# Point mutants of a nanobody against an actinomycete acetone carboxylase

The surface covered by the nanobody comprised β-strands and adjoining loops of acetone carboxylase from Actinomycetes, where hydrophobic side chains lay among charged ones. The target sequence may represent a single domain of the protein.

Target: MPACQTRPVSDRESPAICAAKGCRAAAIWAVVWNNPKLHAPDREKVWVACDEHKQPLADHLAVRSFLKRVEPLRAAD

Starting nanobody: QLQLVESGGGLVQAGGSMRLSCAASRNILLYTMGWHRQAPGKQRELVAKILLHSPNYADSVKGRFTISRDNTKNTVYLQMNSLKVEDTAVYYCAAEDFKYDDYYWGQGTQVTVSS

In silico complex, binder last:
């Protein structure tokens, strides 16, 4: 499928790698979430995602009511 | 792995200002960065943290302290204004990797506020 890179990248020289299992594409989205059974209400966890996997990862969390928001990983310049 | 080095501490009079810096040895984009402090005889407490673009503060420092980050310099700052004697503590930079839940600490910098 398009969008996901298959080649590994170093986290020192490139941005985050998409969190979807098996994906090696650069992440450009932050999927922010909290599991109330494990986390304090103000704690926020992040899954980083490429364009292809942003929505599937968000949907997975939303079904469980863990999703807080999806936002760009970097601020717009 | 991730190394954190604080700087900028010292002696300051009450009502004064001071800026702390925390230099990280790696890119900090994927970390929640924070400042904690520990006064003599007290437990270490969270002062401020920042995730991506969203800061959070302890009630005792709201309106007086500002956390910020410069990801291009891998550096986090704590601007401390209107300092009080009770702000006297060792201040520690902390980083939490939100993928692996690893936690890293700096060695601390002393801030002493005199009346």
């Amino acid at each position: 499928m398009p969008a996901c890179q298959t080649r590994p990248v170093s986290d020192r020289e490139s941005p985050a790698i998409c969190a979807a299992k098996g994906c090696r594409a650069a992440a450009i989205w932050a999927v922010v979430w909290n599991n109330p059974k494990l986390h304090a209400p103000d704690r926020e966890k992040v899954w980083v995602a490429c364009d292809e996997h942003k929505q599937p990862l968000a949907d997975h969390l939303a079904v469980r009511s863990f999703l807080k928001r999806v936002e760009p990983l970097r601020a717009a310049d | 792995q991730l190394q954190l080095v604080e700087s900028g501490g010292g002696l300051v009079q009450a009502g004064g200002s001071m800026r702390l810096s925390c230099a990280a040895s790696r890119n900090i984009l994927l970390y929640t960065m924070g400042w904690h402090r520990q006064a003599p005889g007290k437990q270490r407490e969270l002062v401020a943290k920042i995730l991506l673009h969203s800061p959070n503060y302890a009630d005792s420092v709201k309106g007086r302290f500002t956390i910020s980050r410069d990801n291009t310099k891998n550096t986090v700052y704590l601007q401390m204004n209107s300092l009080k004697v009770e702000d006297t503590a060792v201040y520690y930079c902390a980083a939490e990797d939100f993928k692996y839940d690893d936690y890293y600490w700096g060695q601390g910098t002393q801030v002493t506020v005199s009346s």

All structures were predicted by computation, and all outcomes were calculated from their interfaces rather than measured. Residues are numbered sequentially along each chain, not by an antibody scheme. Each mutation was made in the nanobody, on the running best, which was initially the starting design.

## 1. Glu96 to Arg

Glu96, in the third complementarity-determining region (CDR3), lay against the target's Arg43 and formed a salt bridge with it. Reversing its charge left the modelled interaction about as strong as before.

Arg96 still touched that arginine, now bringing two positive charges together. New contacts elsewhere, including hydrogen bonds from the binder's Ser54 and Lys99 backbone to the target's Arg69 and Lys45, respectively, may have offset the repulsion.

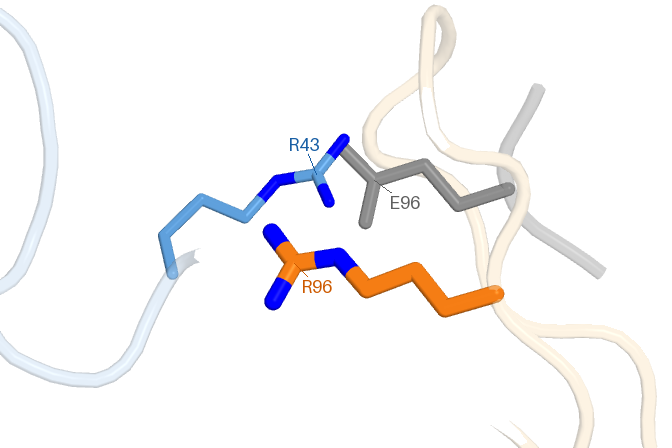
Glu96 to Arg beside target Arg43, with the old side chain in gray, the new one in orange and the target in blue. Throughout, dashed lines are the polar contacts of just the one model drawn; only those that persist from model to model count as bonds in the text.

## 2. Leu52 to Tyr

In CDR2, Leu52 rested on the target's Ala30 and Glu71. The tyrosine mutant was less likely to bind, by the model. It could not be placed reliably on the target, possibly because a long, rigid ring did not fit the space that leucine occupied.

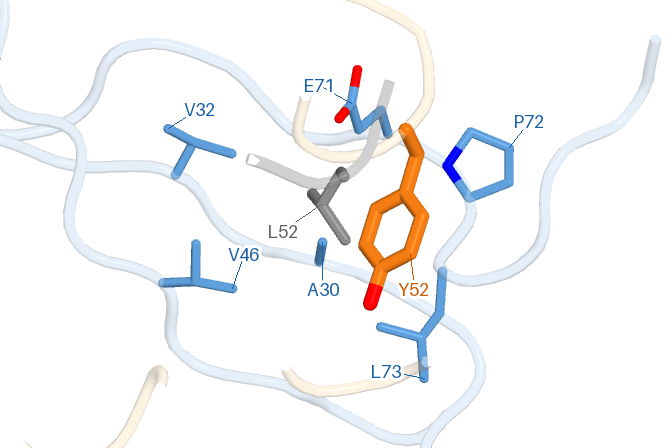
Leu52 to Tyr among target Ala30, Val32, Val46 and Glu71 through Leu73.

## 3. Leu30 to Val

Leu30 of CDR1 made a hydrophobic contact with the target's Ala16. The calculation disfavored valine here and gave no dependable arrangement of the complex. Valine is shorter and branches next to the backbone, so it may have lacked the reach this position needed.

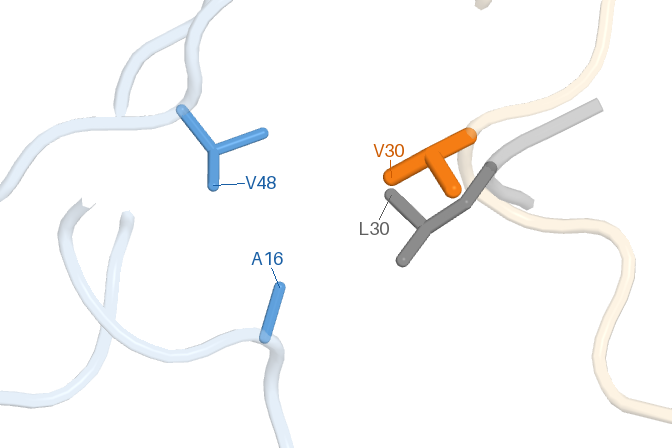
Leu30 to Val, with target Ala16 and Val48.

## 4. Lys49 to Gln

Lys49 of CDR2 formed a salt bridge with the target's Asp42. With neutral glutamine in its place, the nanobody was about as likely to bind, by the model. The binder shifted, and Gln49 hydrogen-bonded to the backbone of the same aspartate, which perhaps compensated for the lost charge pair.

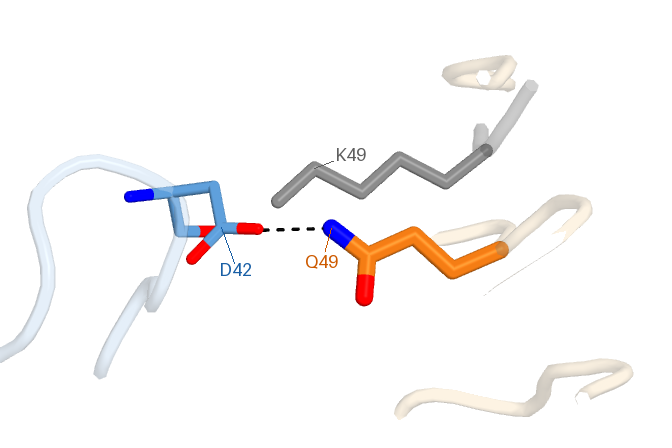
Lys49 to Gln beside target Asp42.

## 5. Leu30 to Met

Leu30, still in contact with the target's Ala16, was next replaced by methionine. The calculation favored neither residue over the other. Met30 lay against the target's Val48 instead. Taken with the valine mutant, this suggested that hydrophobic reach mattered more than the exact shape of leucine.

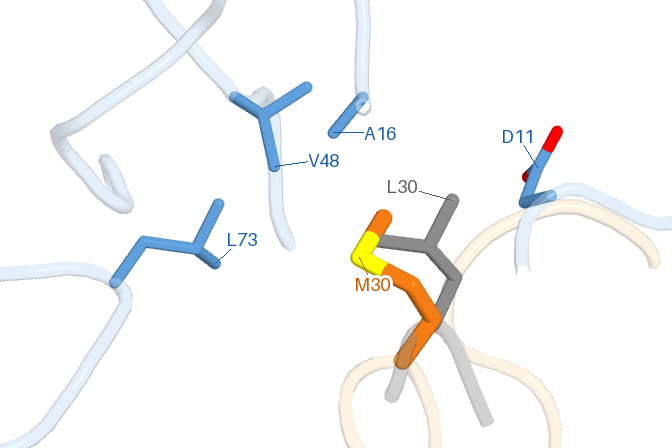
Leu30 to Met, with target Asp11, Ala16, Val48 and Leu73.

## 6. Tyr103 to Ile

Tyr103 of CDR3 had no persistent contact with the target. Isoleucine made no appreciable difference to the modelled interaction. It found no lasting partner either, consistent with a position outside the interface.

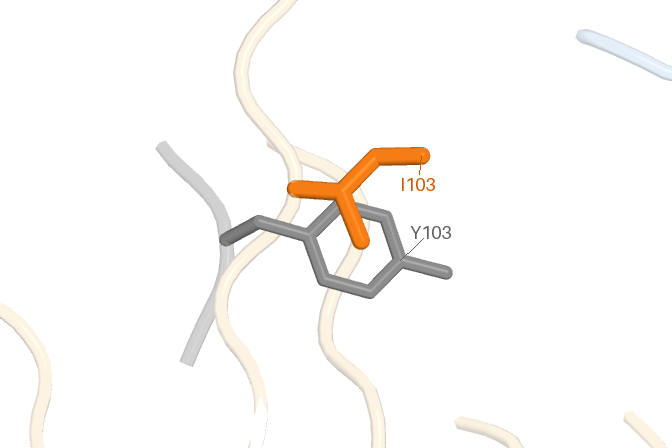
Tyr103 to Ile, with no target residue near enough to be drawn.

## 7. Leu51 to Phe

Leu51 of CDR2 sat against the target's Glu44 and Val46. The modelled interaction became weaker with phenylalanine, and the position of the nanobody was uncertain. Both side chains are hydrophobic, so the larger size or flat shape of the ring was the likelier cause.

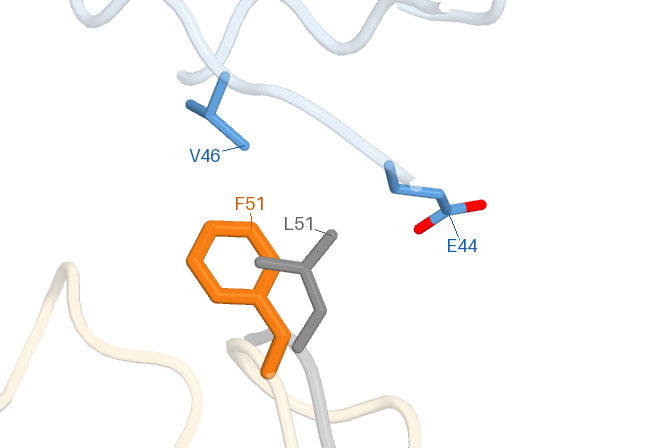
Leu51 to Phe next to target Glu44 and Val46.

## 8. Arg26 to Phe

Arg26 of CDR1 touched the target's Arg12, placing like charges close together. By the model, the phenylalanine mutant was no more or less likely to bind.

Phe26 had no stable partner on the target. Elsewhere, the binder's Lys49 and Tyr100 gained packing against the target's Asp42 and Arg7, while the binder's Phe98 lost its contact with the target's Val46. Any relief of repulsion may have been cancelled by lost packing.

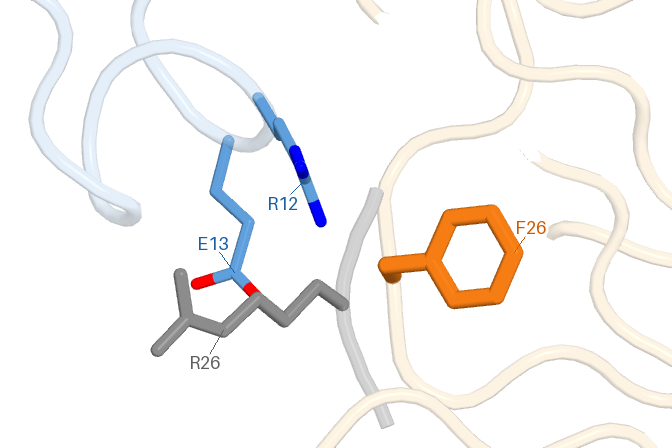
Arg26 to Phe near target Arg12 and Glu13.

## 9. Asn27 to Val

Asn27, also in CDR1, did not consistently touch the target. The strength of the modelled interaction was essentially unchanged by valine. Val27 leaned on the target's Arg12, and the binder's His53, Lys99 and Tyr100 gained hydrogen bonds. These added contacts did not explain the lack of improvement.

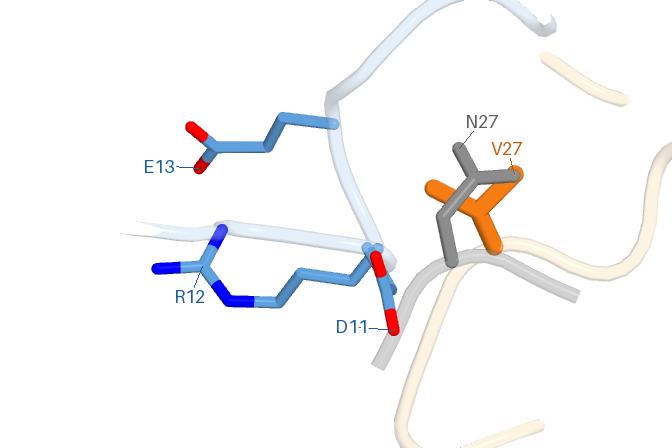
Asn27 to Val, with target Asp11, Arg12 and Glu13.

## 10. Leu29 to Tyr

Leu29 of CDR1 was packed against the target's Leu73. Tyrosine was neither favored nor disfavored by the calculation. The nanobody moved, and Tyr29 kept that contact while also touching and hydrogen-bonding to the target's Arg74. This site apparently had room for a ring but gained little from one.

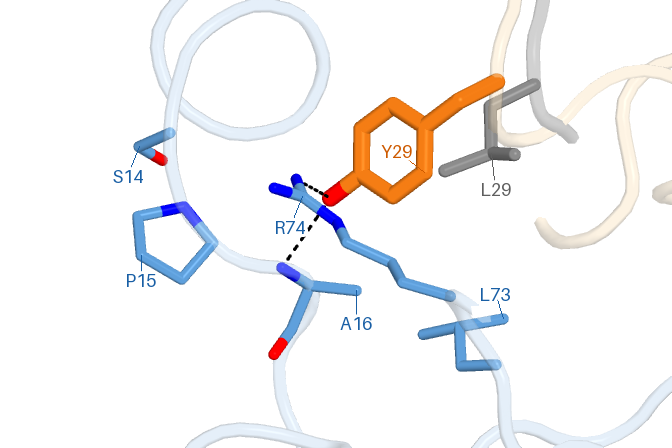
Leu29 to Tyr, with target Ser14 through Ala16, Leu73 and Arg74.

## 11. His53 to Arg

His53 of CDR2 lay on the target's Arg74 and Ala75 and hydrogen-bonded to the backbone of the latter. Arginine made the modelled interaction stronger, and this mutant replaced the starting design as the running best.

Arg53 formed a salt bridge with the target's Glu71, hydrogen-bonded to the backbone of its Pro72 and stayed in contact with its Ala75. The binder's Lys49 also packed against the target's Asp42, and the binder's Lys99 backbone bonded to the target's Lys45. Arginine probably suited this site because its long, positive side chain can engage a carboxylate and a backbone carbonyl at once.

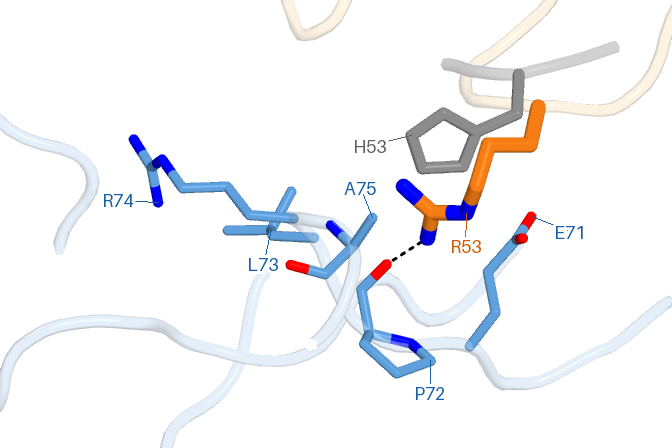
His53 to Arg alongside target Glu71 through Ala75.

## 12. Asp97 to Gly

In the running best, Asp97 of CDR3 formed a salt bridge with the target's Arg12. The calculation favored glycine, which was carried forward together with Arg53.

The Gly97 backbone hydrogen-bonded to the target's Arg43. The binder's Tyr100 took over from Lys99 in making a backbone hydrogen bond to the target's Lys45. In addition, the binder's Leu30 reached the target's Pro15, while the binder's Phe98 left the target's Val46. Glycine permits backbone angles that other residues resist, and the resulting fit of the loop may have been worth more than the salt bridge.

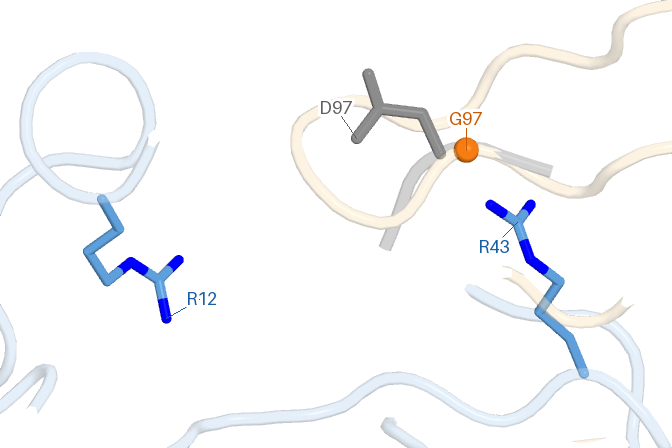
Asp97 to Gly, with target Arg12 and Arg43.

## 13. Phe98 to Ala

At this stage, Phe98 of CDR3 only grazed the target's Arg12 and Lys45. The alanine mutant was far more likely to bind, by the model, and became the running best.

Ala98 sat against the target's Val46, and the two residues formed a hydrogen bond between their backbones. The binder's Lys99 regained its backbone bond to the target's Lys45, although the binder's Leu30, Leu51 and Tyr100 lost contact with the target's Pro15, Val32 and Val9, respectively. Removing a bulky, poorly engaged ring probably let CDR3 settle against the edge of the target strand.

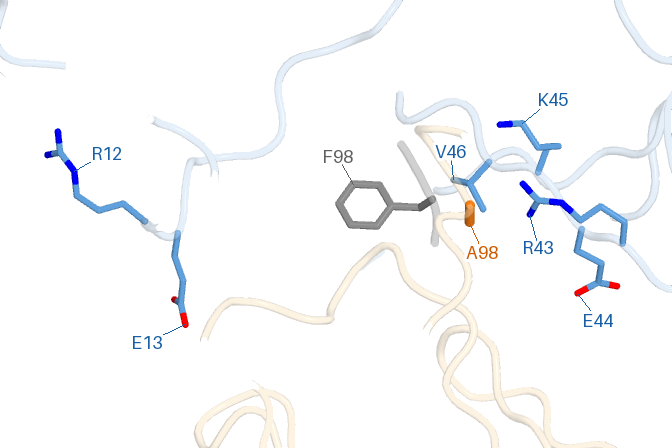
Phe98 to Ala, with target Arg12, Glu13 and Arg43 through Val46.

## 14. Leu51 to Trp

Leu51 still rested on the target's Glu44 and Val46 in the running best. With tryptophan, the modelled interaction became far weaker, and no trustworthy placement of the nanobody emerged. Together with the phenylalanine mutant, this pointed to a site too confined for aromatic rings.

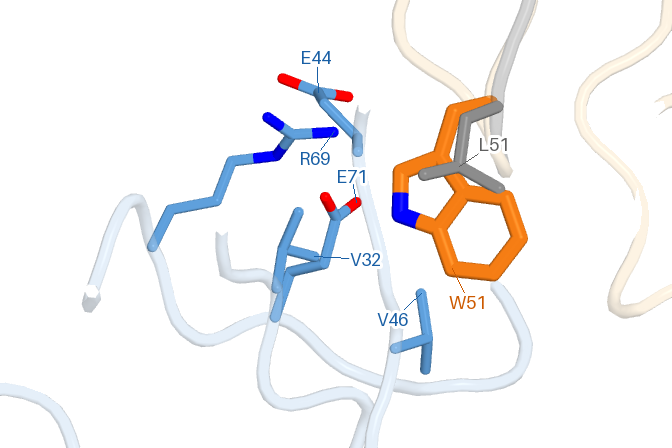
Leu51 to Trp, laid onto the earlier design's pose, with target Val32, Glu44, Val46, Arg69 and Glu71.

## 15. Leu30 to Pro

Leu30 now lay against the target's Val48. Proline was strongly disfavored by the calculation, and the geometry of the complex was left unresolved. Like valine, proline has little reach. It also restricts the backbone and lacks an amide hydrogen, so it may have distorted CDR1.

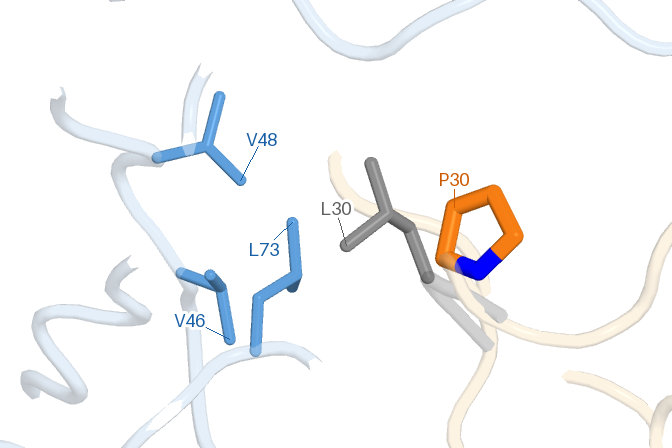
Leu30 to Pro, superimposed on the earlier design's pose, with target Val46, Val48 and Leu73.

## 16. Asp101 to Glu

Asp101 of CDR3 formed salt bridges with the target's Arg43 and Lys45. The modelled interaction held about steady with glutamate, and the running best was retained. Glu101 kept both bridges, and the binder's Ala98 gained a backbone hydrogen bond to the target's Lys45. The site seemed to accept an acidic side chain of either length.

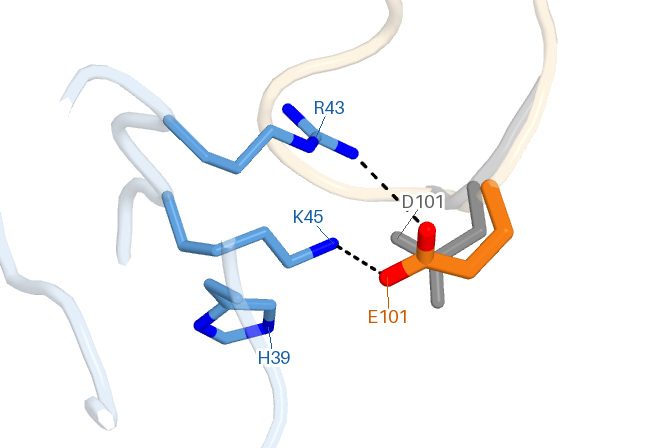
Asp101 to Glu, with target His39, Arg43 and Lys45.

## The overall best design and the preferences of the target

The overall best carried His53 to Arg, Asp97 to Gly and Phe98 to Ala. By the model, it was far more likely to bind than the starting design, and its interface was predicted with confidence.

Final nanobody: QLQLVESGGGLVQAGGSMRLSCAASRNILLYTMGWHRQAPGKQRELVAKILLRSPNYADSVKGRFTISRDNTKNTVYLQMNSLKVEDTAVYYCAAEGAKYDDYYWGQGTQVTVSS

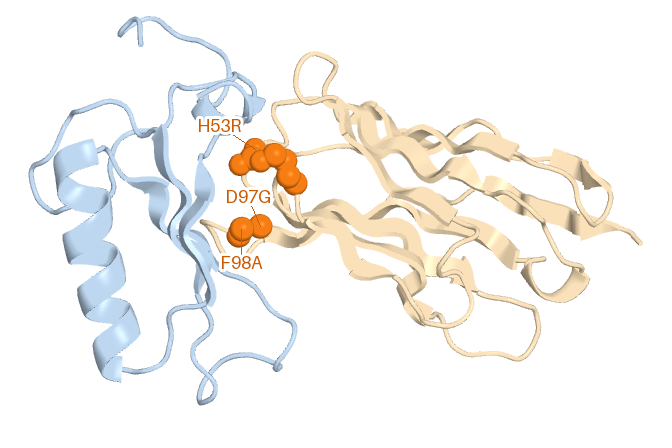
The whole final complex, with the target in pale blue, the binder in pale orange and the side chains that differ from the start as orange spheres.

The predictions favored small residues at binder positions 97 and 98, where glycine and alanine appeared to let the CDR3 backbone hydrogen-bond along the target's Arg43 through Val46. They also favored arginine at binder position 53, facing the target's Glu71 and the backbone of its Pro72. The binder's leucines at 29, 30, 51 and 52 supplied packing around the target's Val46, Val48 and Leu73, with tyrosine tolerated at 29 and methionine at 30.

The other charge pairs were more permissive. Either acidic residue at binder position 101 paired with the target's Arg43 and Lys45, and the salt bridges of the binder's Lys49 and Glu96 were each dispensable in the starting design. The substitutions to avoid, according to the predictions, were aromatic rings at binder positions 51 and 52 and short or constrained residues, such as valine and proline, at position 30.